Side-chain swaps in a minibinder against PhoR

The surface that the binder covered on PhoR, the bacterial alkaline phosphatase synthesis sensor protein, was made of helices, the loops between them and neighboring strands. It mixed hydrophobic side chains with polar and acidic ones. All structures and binding outcomes here were computed, and none was measured.

Target sequence: MKTIDLHIIDIANNSIRAKASEILIEVKDSEKDNSITLVITDTGCGISPEKLKEINESFYSSRKTRKIGMGLALLKYHAEITGGKFELTSELGVGTKVYAKFVRNHIDRQPIGDLPGTIAMFICQYSDINFIFRYISDDNEFELSTADVKSVFENIELNNHLILSNIKELIANSIE

Starting binder, 73 residues: MRERRFRGGVLSRFSRKDIRRLLALAFEDPEEFEEFMEFLFKRAGFDPKSRRFRNIYRLFALYIRFLRERRRR

In silico complex, binder last:
Amino acid sequence: MKTIDLHIIDIANNSIRAKASEILIEVKDSEKDNSITLVITDTGCGISPEKLKEINESFYSSRKTRKIGMGLALLKYHAEITGGKFELTSELGVGTKVYAKFVRNHIDRQPIGDLPGTIAMFICQYSDINFIFRYISDDNEFELSTADVKSVFENIELNNHLILSNIKELIANSIE
Amino acid sequence: MRERRFRGGVLSRFSRKDIRRLLALAFEDPEEFEEFMEFLFKRAGFDPKSRRFRNIYRLFALYIRFLRERRRR
Repeated sequence: MKTIDLHIIDIANNSIRAKASEILIEVKDSEKDNSITLVITDTGCGISPEKLKEINESFYSSRKTRKIGMGLALLKYHAEITGGKFELTSELGVGTKVYAKFVRNHIDRQPIGDLPGTIAMFICQYSDINFIFRYISDDNEFELSTADVKSVFENIELNNHLILSNIKELIANSIE
Repeated sequence: MRERRFRGGVLSRFSRKDIRRLLALAFEDPEEFEEFMEFLFKRAGFDPKSRRFRNIYRLFALYIRFLRERRRR
């Protein structure tokens, strides 16, 4: 796993499998705070206290074979090796929240990757889920949701390469 | 069990009629588009000087660009 956007793909796929109707993806990239933070919050089925305990315990065991927590463990590792942190919270019937902080100027900090492409893909290919993307930097703030896109592209199928490339470009130009 | 919902989306505050008028104006009359969008922002209780205005403006511009690109193909 080489980039932060690949972590976003793994975590958002967990939210899709949890039957979320909404998925919030928030990226804060701050030079002033020397941090990149990632928050992914969903409205999925949630994780039971027993399963949450198992997942948290698996973070401290190199011999864990459970596949469900693998993406979470990788995100935790890559955030913590920068001196950052990781938090997982969840409640049955409510949803799940994943938080990761990377120290921005750390030599081992992963690059953000193709964030515009990753977000555009989710909006266009999973248009029945309301993805809400928020990007926050020191002097910029951007938000785009599937609902807003569907309001403008009424009665047009979003799973279309022209729409995807245009949404990707919109996001890239807005967060630069 | 209560479903948690995240509320983004300025456009959810606008009627479908108003959105369709914005789409027509974005293609035909950009100056009137901006005036009408400012009116809708104020009516919905949003600050028309906010970043939300700029973001929504860009989304309508994207739609117009999509229509132009589709015509060239």

The starting binder met this surface with a loop near its N-terminus and with its first and third helices. Each round altered the best design so far and was compared with it.

Round 1 put glutamine in place of Phe6, in the binder's loop, and came out behind in the prediction. The phenylalanine had rested against target Glu22, Leu24, Thr41, Asp42, Thr43 and Ile132, with a backbone hydrogen bond to Glu22. Glutamine made no lasting contact and the binder shifted, suggesting that the ring anchored the loop. Phe6 stayed.

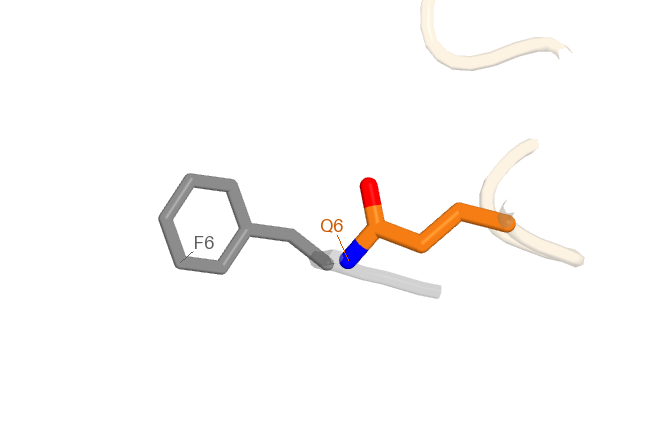
Glutamine in place of Phe6, with the old binder overlaid on the new pose and no target residue near enough to draw; close-ups show old side chains in gray, new ones in orange and target residues in blue. Here and below, any dashes link polar atoms that lie close in one sampled model; some don't hold up in repeat predictions, and the text doesn't count them.

In round 2, arginine in place of Leu23, on the first helix, was predicted to stabilize the complex. Leucine had only grazed target Val152, whereas arginine hydrogen-bonded to the backbone of Ser151 and formed a salt bridge with Glu154. Binder Arg20 lost its own bridge to Glu154, but a long, positive side chain apparently suited this acidic spot. The swap was carried forward.

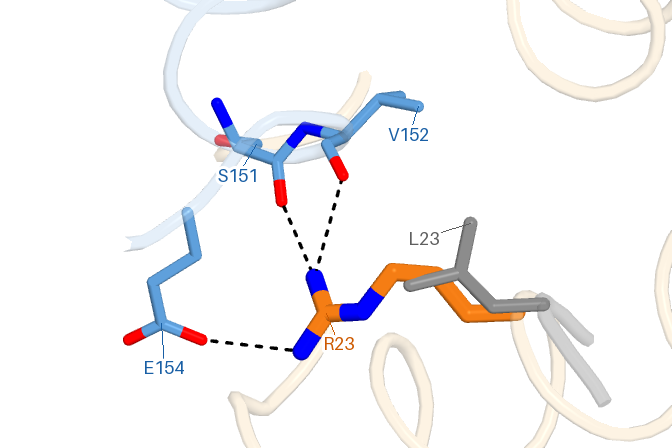
Arginine in place of Leu23, with target Ser151, Val152 and Glu154.

Methionine in place of the loop's Leu11 ranked lower in round 3. Like leucine, it lay against target Asp148 and Ser151 and made a backbone hydrogen bond to Asp148, so the contacts did not explain the decline. Leucine was kept.

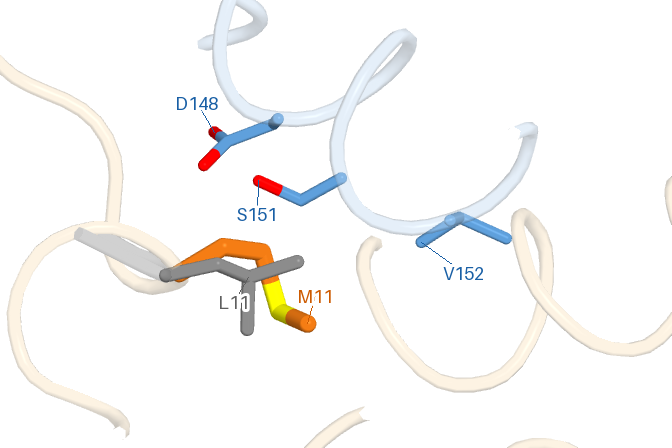
Methionine in place of Leu11, with target Asp148, Ser151 and Val152.

Round 4 tried threonine in place of Leu59, on the third helix, and was predicted to destabilize the complex. Leucine had touched target Asp148, Val149 and Val152, while threonine reached only Val152. The shorter, more polar side chain probably left this largely hydrophobic site underfilled, and it was dropped.

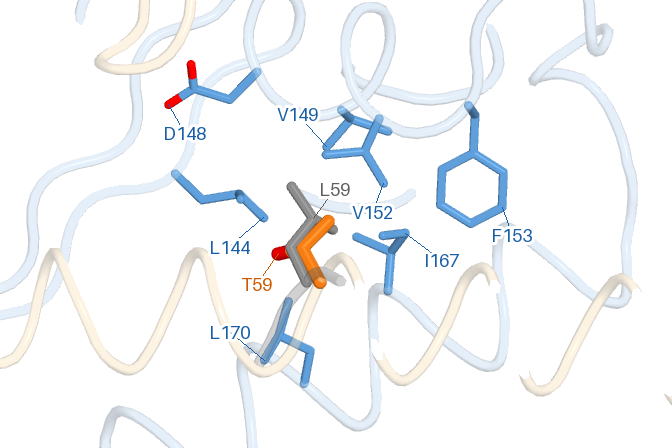
Threonine in place of Leu59, with target residues including Asp148, Val149 and Val152.

With glutamine in place of Arg4, round 5 ranked about level. This loop arginine had no persistent partner, and glutamine only brushed target Glu22, Asn130 and Ala147. The position seemed to contribute little, and Arg4 remained.

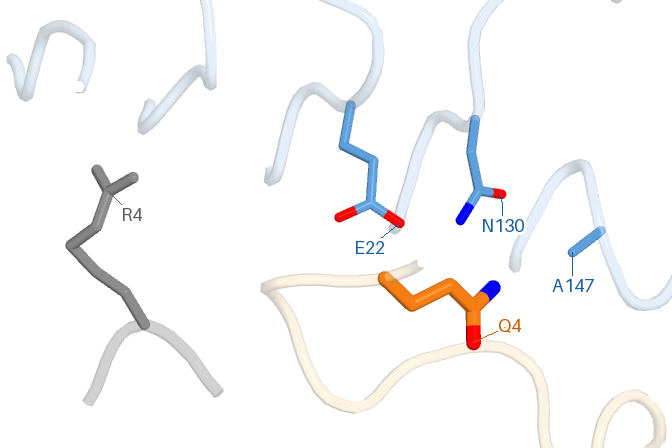
Glutamine in place of Arg4, with target Glu22, Asn130 and Ala147 and the old binder overlaid on the new pose.

Phenylalanine in place of Leu11, in round 6, came out behind in the prediction. The ring added target Val152 to the contacts with Asp148 and Ser151, but the backbone hydrogen bond to Asp148 disappeared, as did binder Ile56's contact with that residue. The extra bulk may have disturbed the local fit, and the swap was discarded.

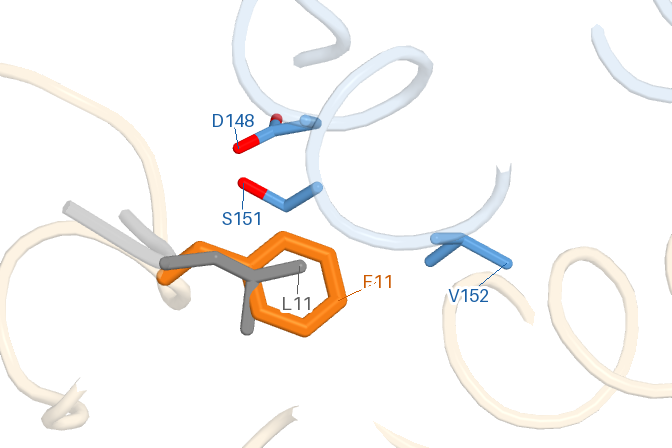
Phenylalanine in place of Leu11, with target Asp148, Ser151 and Val152.

Round 7 set glycine in place of Leu11 and ranked lower. The contacts with target Asp148 and Ser151 gave way to a faint touch on Glu154, the binder moved, and its Ile19 left Ser151. With larger and smaller replacements both trailing, leucine's particular shape appeared to matter, and it stayed.

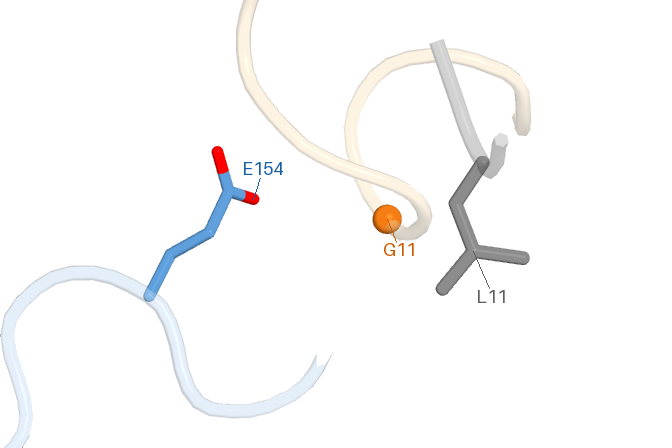
Glycine in place of Leu11, with target Glu154 and the old binder overlaid on the new pose.

In round 8, leucine in place of Phe60, on the third helix, was predicted to destabilize the complex greatly. The phenylalanine had leaned on target Val152, and the variant could not be placed reliably on the target. That modest contact hardly explained so large a fall; the ring may also have supported the binder's own fold. Phe60 was retained.

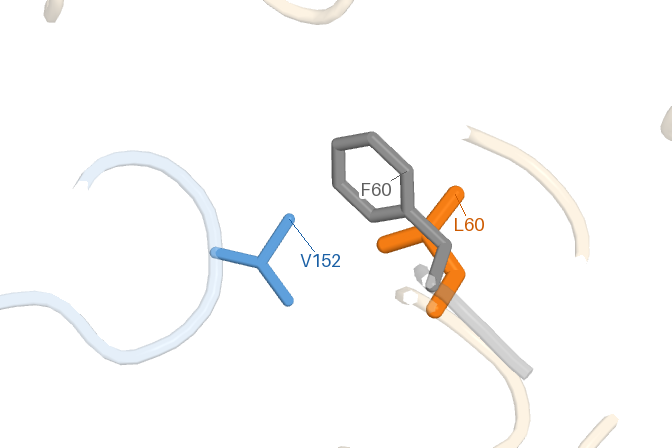
Leucine in place of Phe60, with target Val152.

Leucine in place of Phe66, farther along that helix, came out behind in the round 9 prediction. The ring had spanned target Phe153, Ile156, Leu162 and Ile163, but leucine reached only Phe153 and Leu162. Binder Arg65 also lost its salt bridge with Glu169. This broad hydrophobic patch seemed to need a larger side chain, and the swap was not kept.

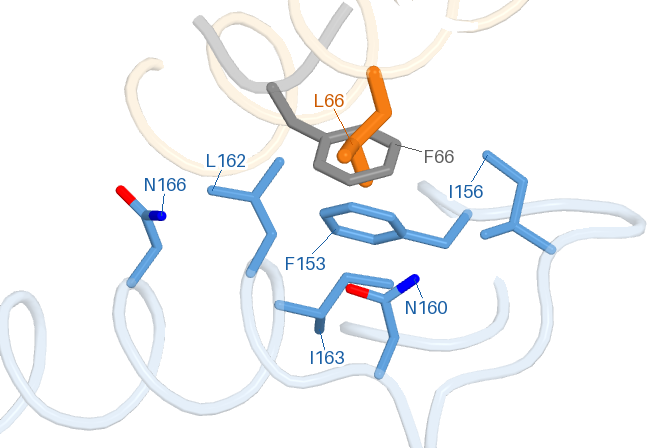
Leucine in place of Phe66, with target residues including Phe153, Ile156, Leu162 and Ile163.

Round 10 combined alanine in place of Leu62 with tyrosine in place of Phe66, and the pair ranked higher. Leu62 had lain against target Asn166, Ile167 and Leu170, whereas alanine just skimmed Phe153 and Asn166. Tyrosine preserved the phenylalanine's contacts. Binder Leu59 now reached Leu170, and Arg65 touched and hydrogen-bonded to Asn166. The helix may have settled more comfortably, though neither swap could be credited alone. Both were carried forward.

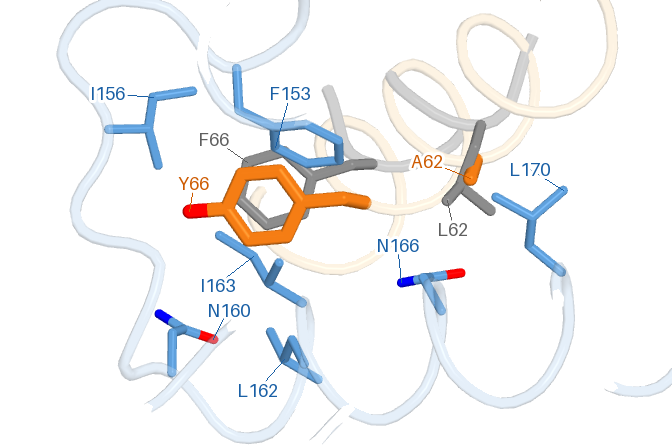
Alanine in place of Leu62 and tyrosine in place of Phe66, with target residues including Phe153, Ile156, Leu162, Ile163, Asn166 and Leu170.

Proline in place of the third helix's Arg58 came out far behind in the prediction for round 11. It still touched target Leu170 but lost arginine's hydrogen bonds to Ser174 and the backbone of Asn173. The binder shifted, and its Arg16 parted from Glu154. Proline also lacks the backbone hydrogen that a helix relies on, so distortion may have added to the cost. Arg58 stayed.

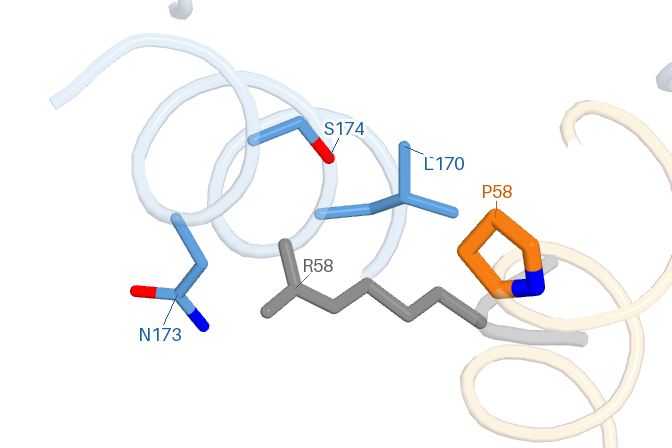
Proline in place of Arg58, with target Leu170, Asn173 and Ser174.

Round 12 paired glutamine in place of Leu11 with methionine in place of Arg65, on the third helix, and ranked far lower. As the binder moved, glutamine traded target Asp148 and Ser151 for contact with Glu154 and a hydrogen bond to the Val152 backbone. Methionine found no regular partner, giving up arginine's hydrogen bond to Asn166 and salt bridge with Glu169. Either swap could have been responsible, and both were dropped.

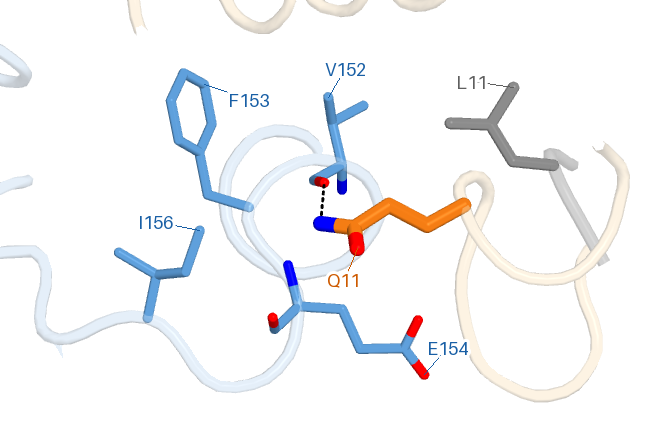
Glutamine in place of Leu11, with target Val152, Phe153, Glu154 and Ile156 and the old binder overlaid on the new pose.

Glutamate in place of Arg5 left the predicted stability roughly unchanged in round 13. The loop arginine had glanced off target Glu22, and glutamate came just within reach of Arg134. Such marginal contacts probably explained why reversing the charge mattered so little. Arg5 remained.

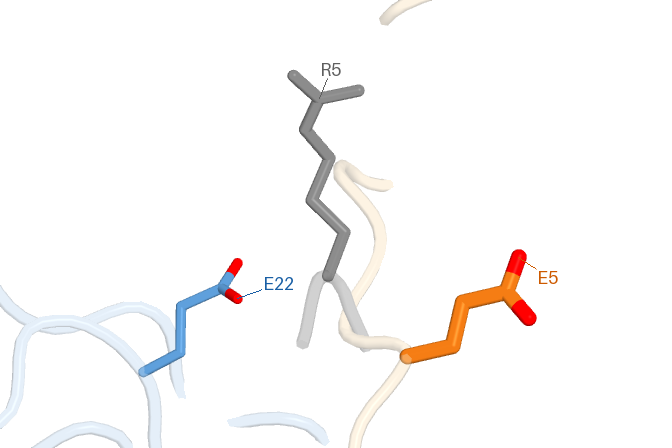
Glutamate in place of Arg5, with target Glu22.

In round 14, lysine in place of Arg2 ranked about the same. Arginine had touched target Val94 and lysine held no consistent contact, suggesting that this tip of the loop added little. The best design so far was unchanged.

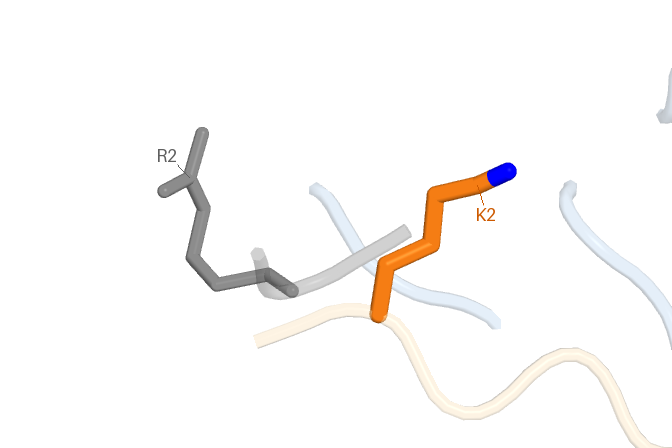
Lysine in place of Arg2, with the old binder overlaid on the new pose and no target residue near enough to draw.

Round 15, with glutamine in place of Leu59, was predicted to destabilize the complex severely. By then the leucine sat among target Leu144, Asp148, Val149, Val152 and Leu170, and with glutamine no dependable binding arrangement emerged. As with threonine, a polar group seemed poorly suited to these mostly oily surroundings. Leu59 was kept.

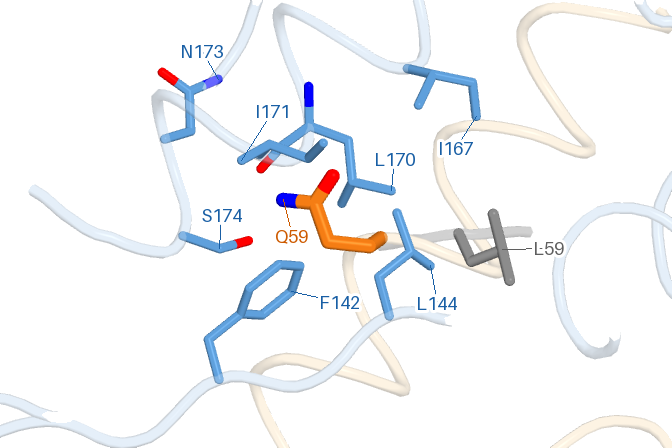
Glutamine in place of Leu59, overlaid on the earlier design's pose, with target residues including Phe142, Leu144, Ile167 and Leu170.

Serine in place of Arg51, at the start of the third helix, came out ahead in the round 16 prediction. Arginine had touched target Asn140 and hydrogen-bonded to the backbone of Asp139. Serine instead sat against Glu141, while binder Arg54 gained a hydrogen bond to Asn140. The smaller residue may have made room for that neighbor, and it was adopted.

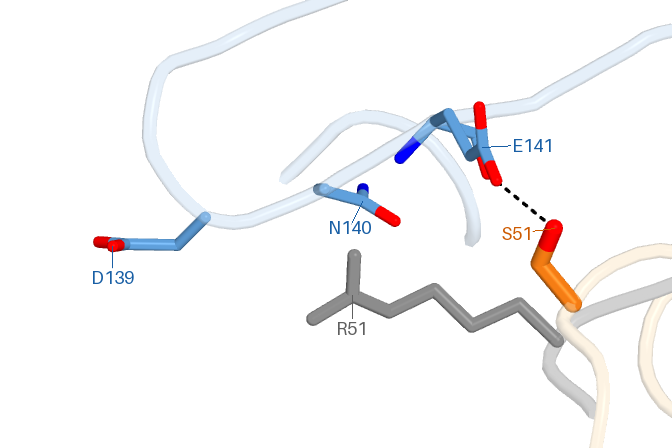
Serine in place of Arg51, with target Asp139, Asn140 and Glu141.

The best design overall carried Arg23, Ser51, Ala62 and Tyr66. It ranked far higher than the starting binder, and its interface was predicted with confidence.

Final binder: MRERRFRGGVLSRFSRKDIRRLRALAFEDPEEFEEFMEFLFKRAGFDPKSSRFRNIYRLFAAYIRYLRERRRR

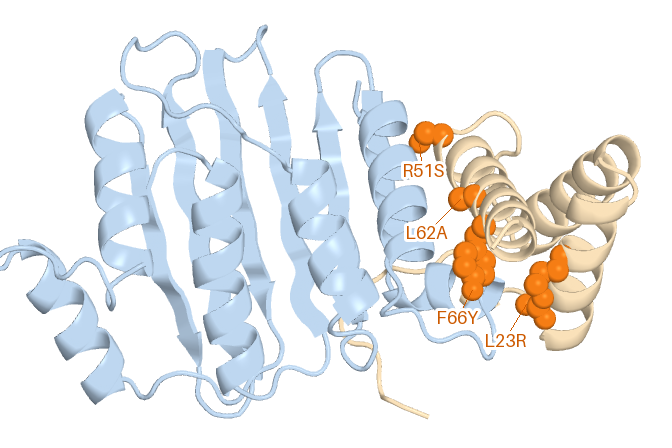
The whole final complex, with the target in pale blue, the binder in pale orange and side chains that differ from the start as orange spheres.

Against this target, the predictions favored a hydrophobic center on the binder's third helix: Leu59 among target Leu144, Val149, Val152 and Leu170, Phe60 on Val152, and an aromatic ring at binder position 66 across Phe153, Ile156, Leu162 and Ile163. Tyr66 and Ala62 were favored as a pair. In the binder's loop, Phe6 was preferred on the patch around target Leu24 and Ile132, and Leu11 beside Asp148 and Ser151.

Around that center, the predictions favored binder Arg23 facing target Glu154, Arg58 reaching Ser174, and a small serine at binder position 51 beside Glu141. The swaps tried at binder positions 2, 4 and 5 made little difference. The modelled outcomes argued against polar residues at binder positions 6 and 59, leucine in place of the rings at 60 and 66, replacing Leu11, and proline within the third helix.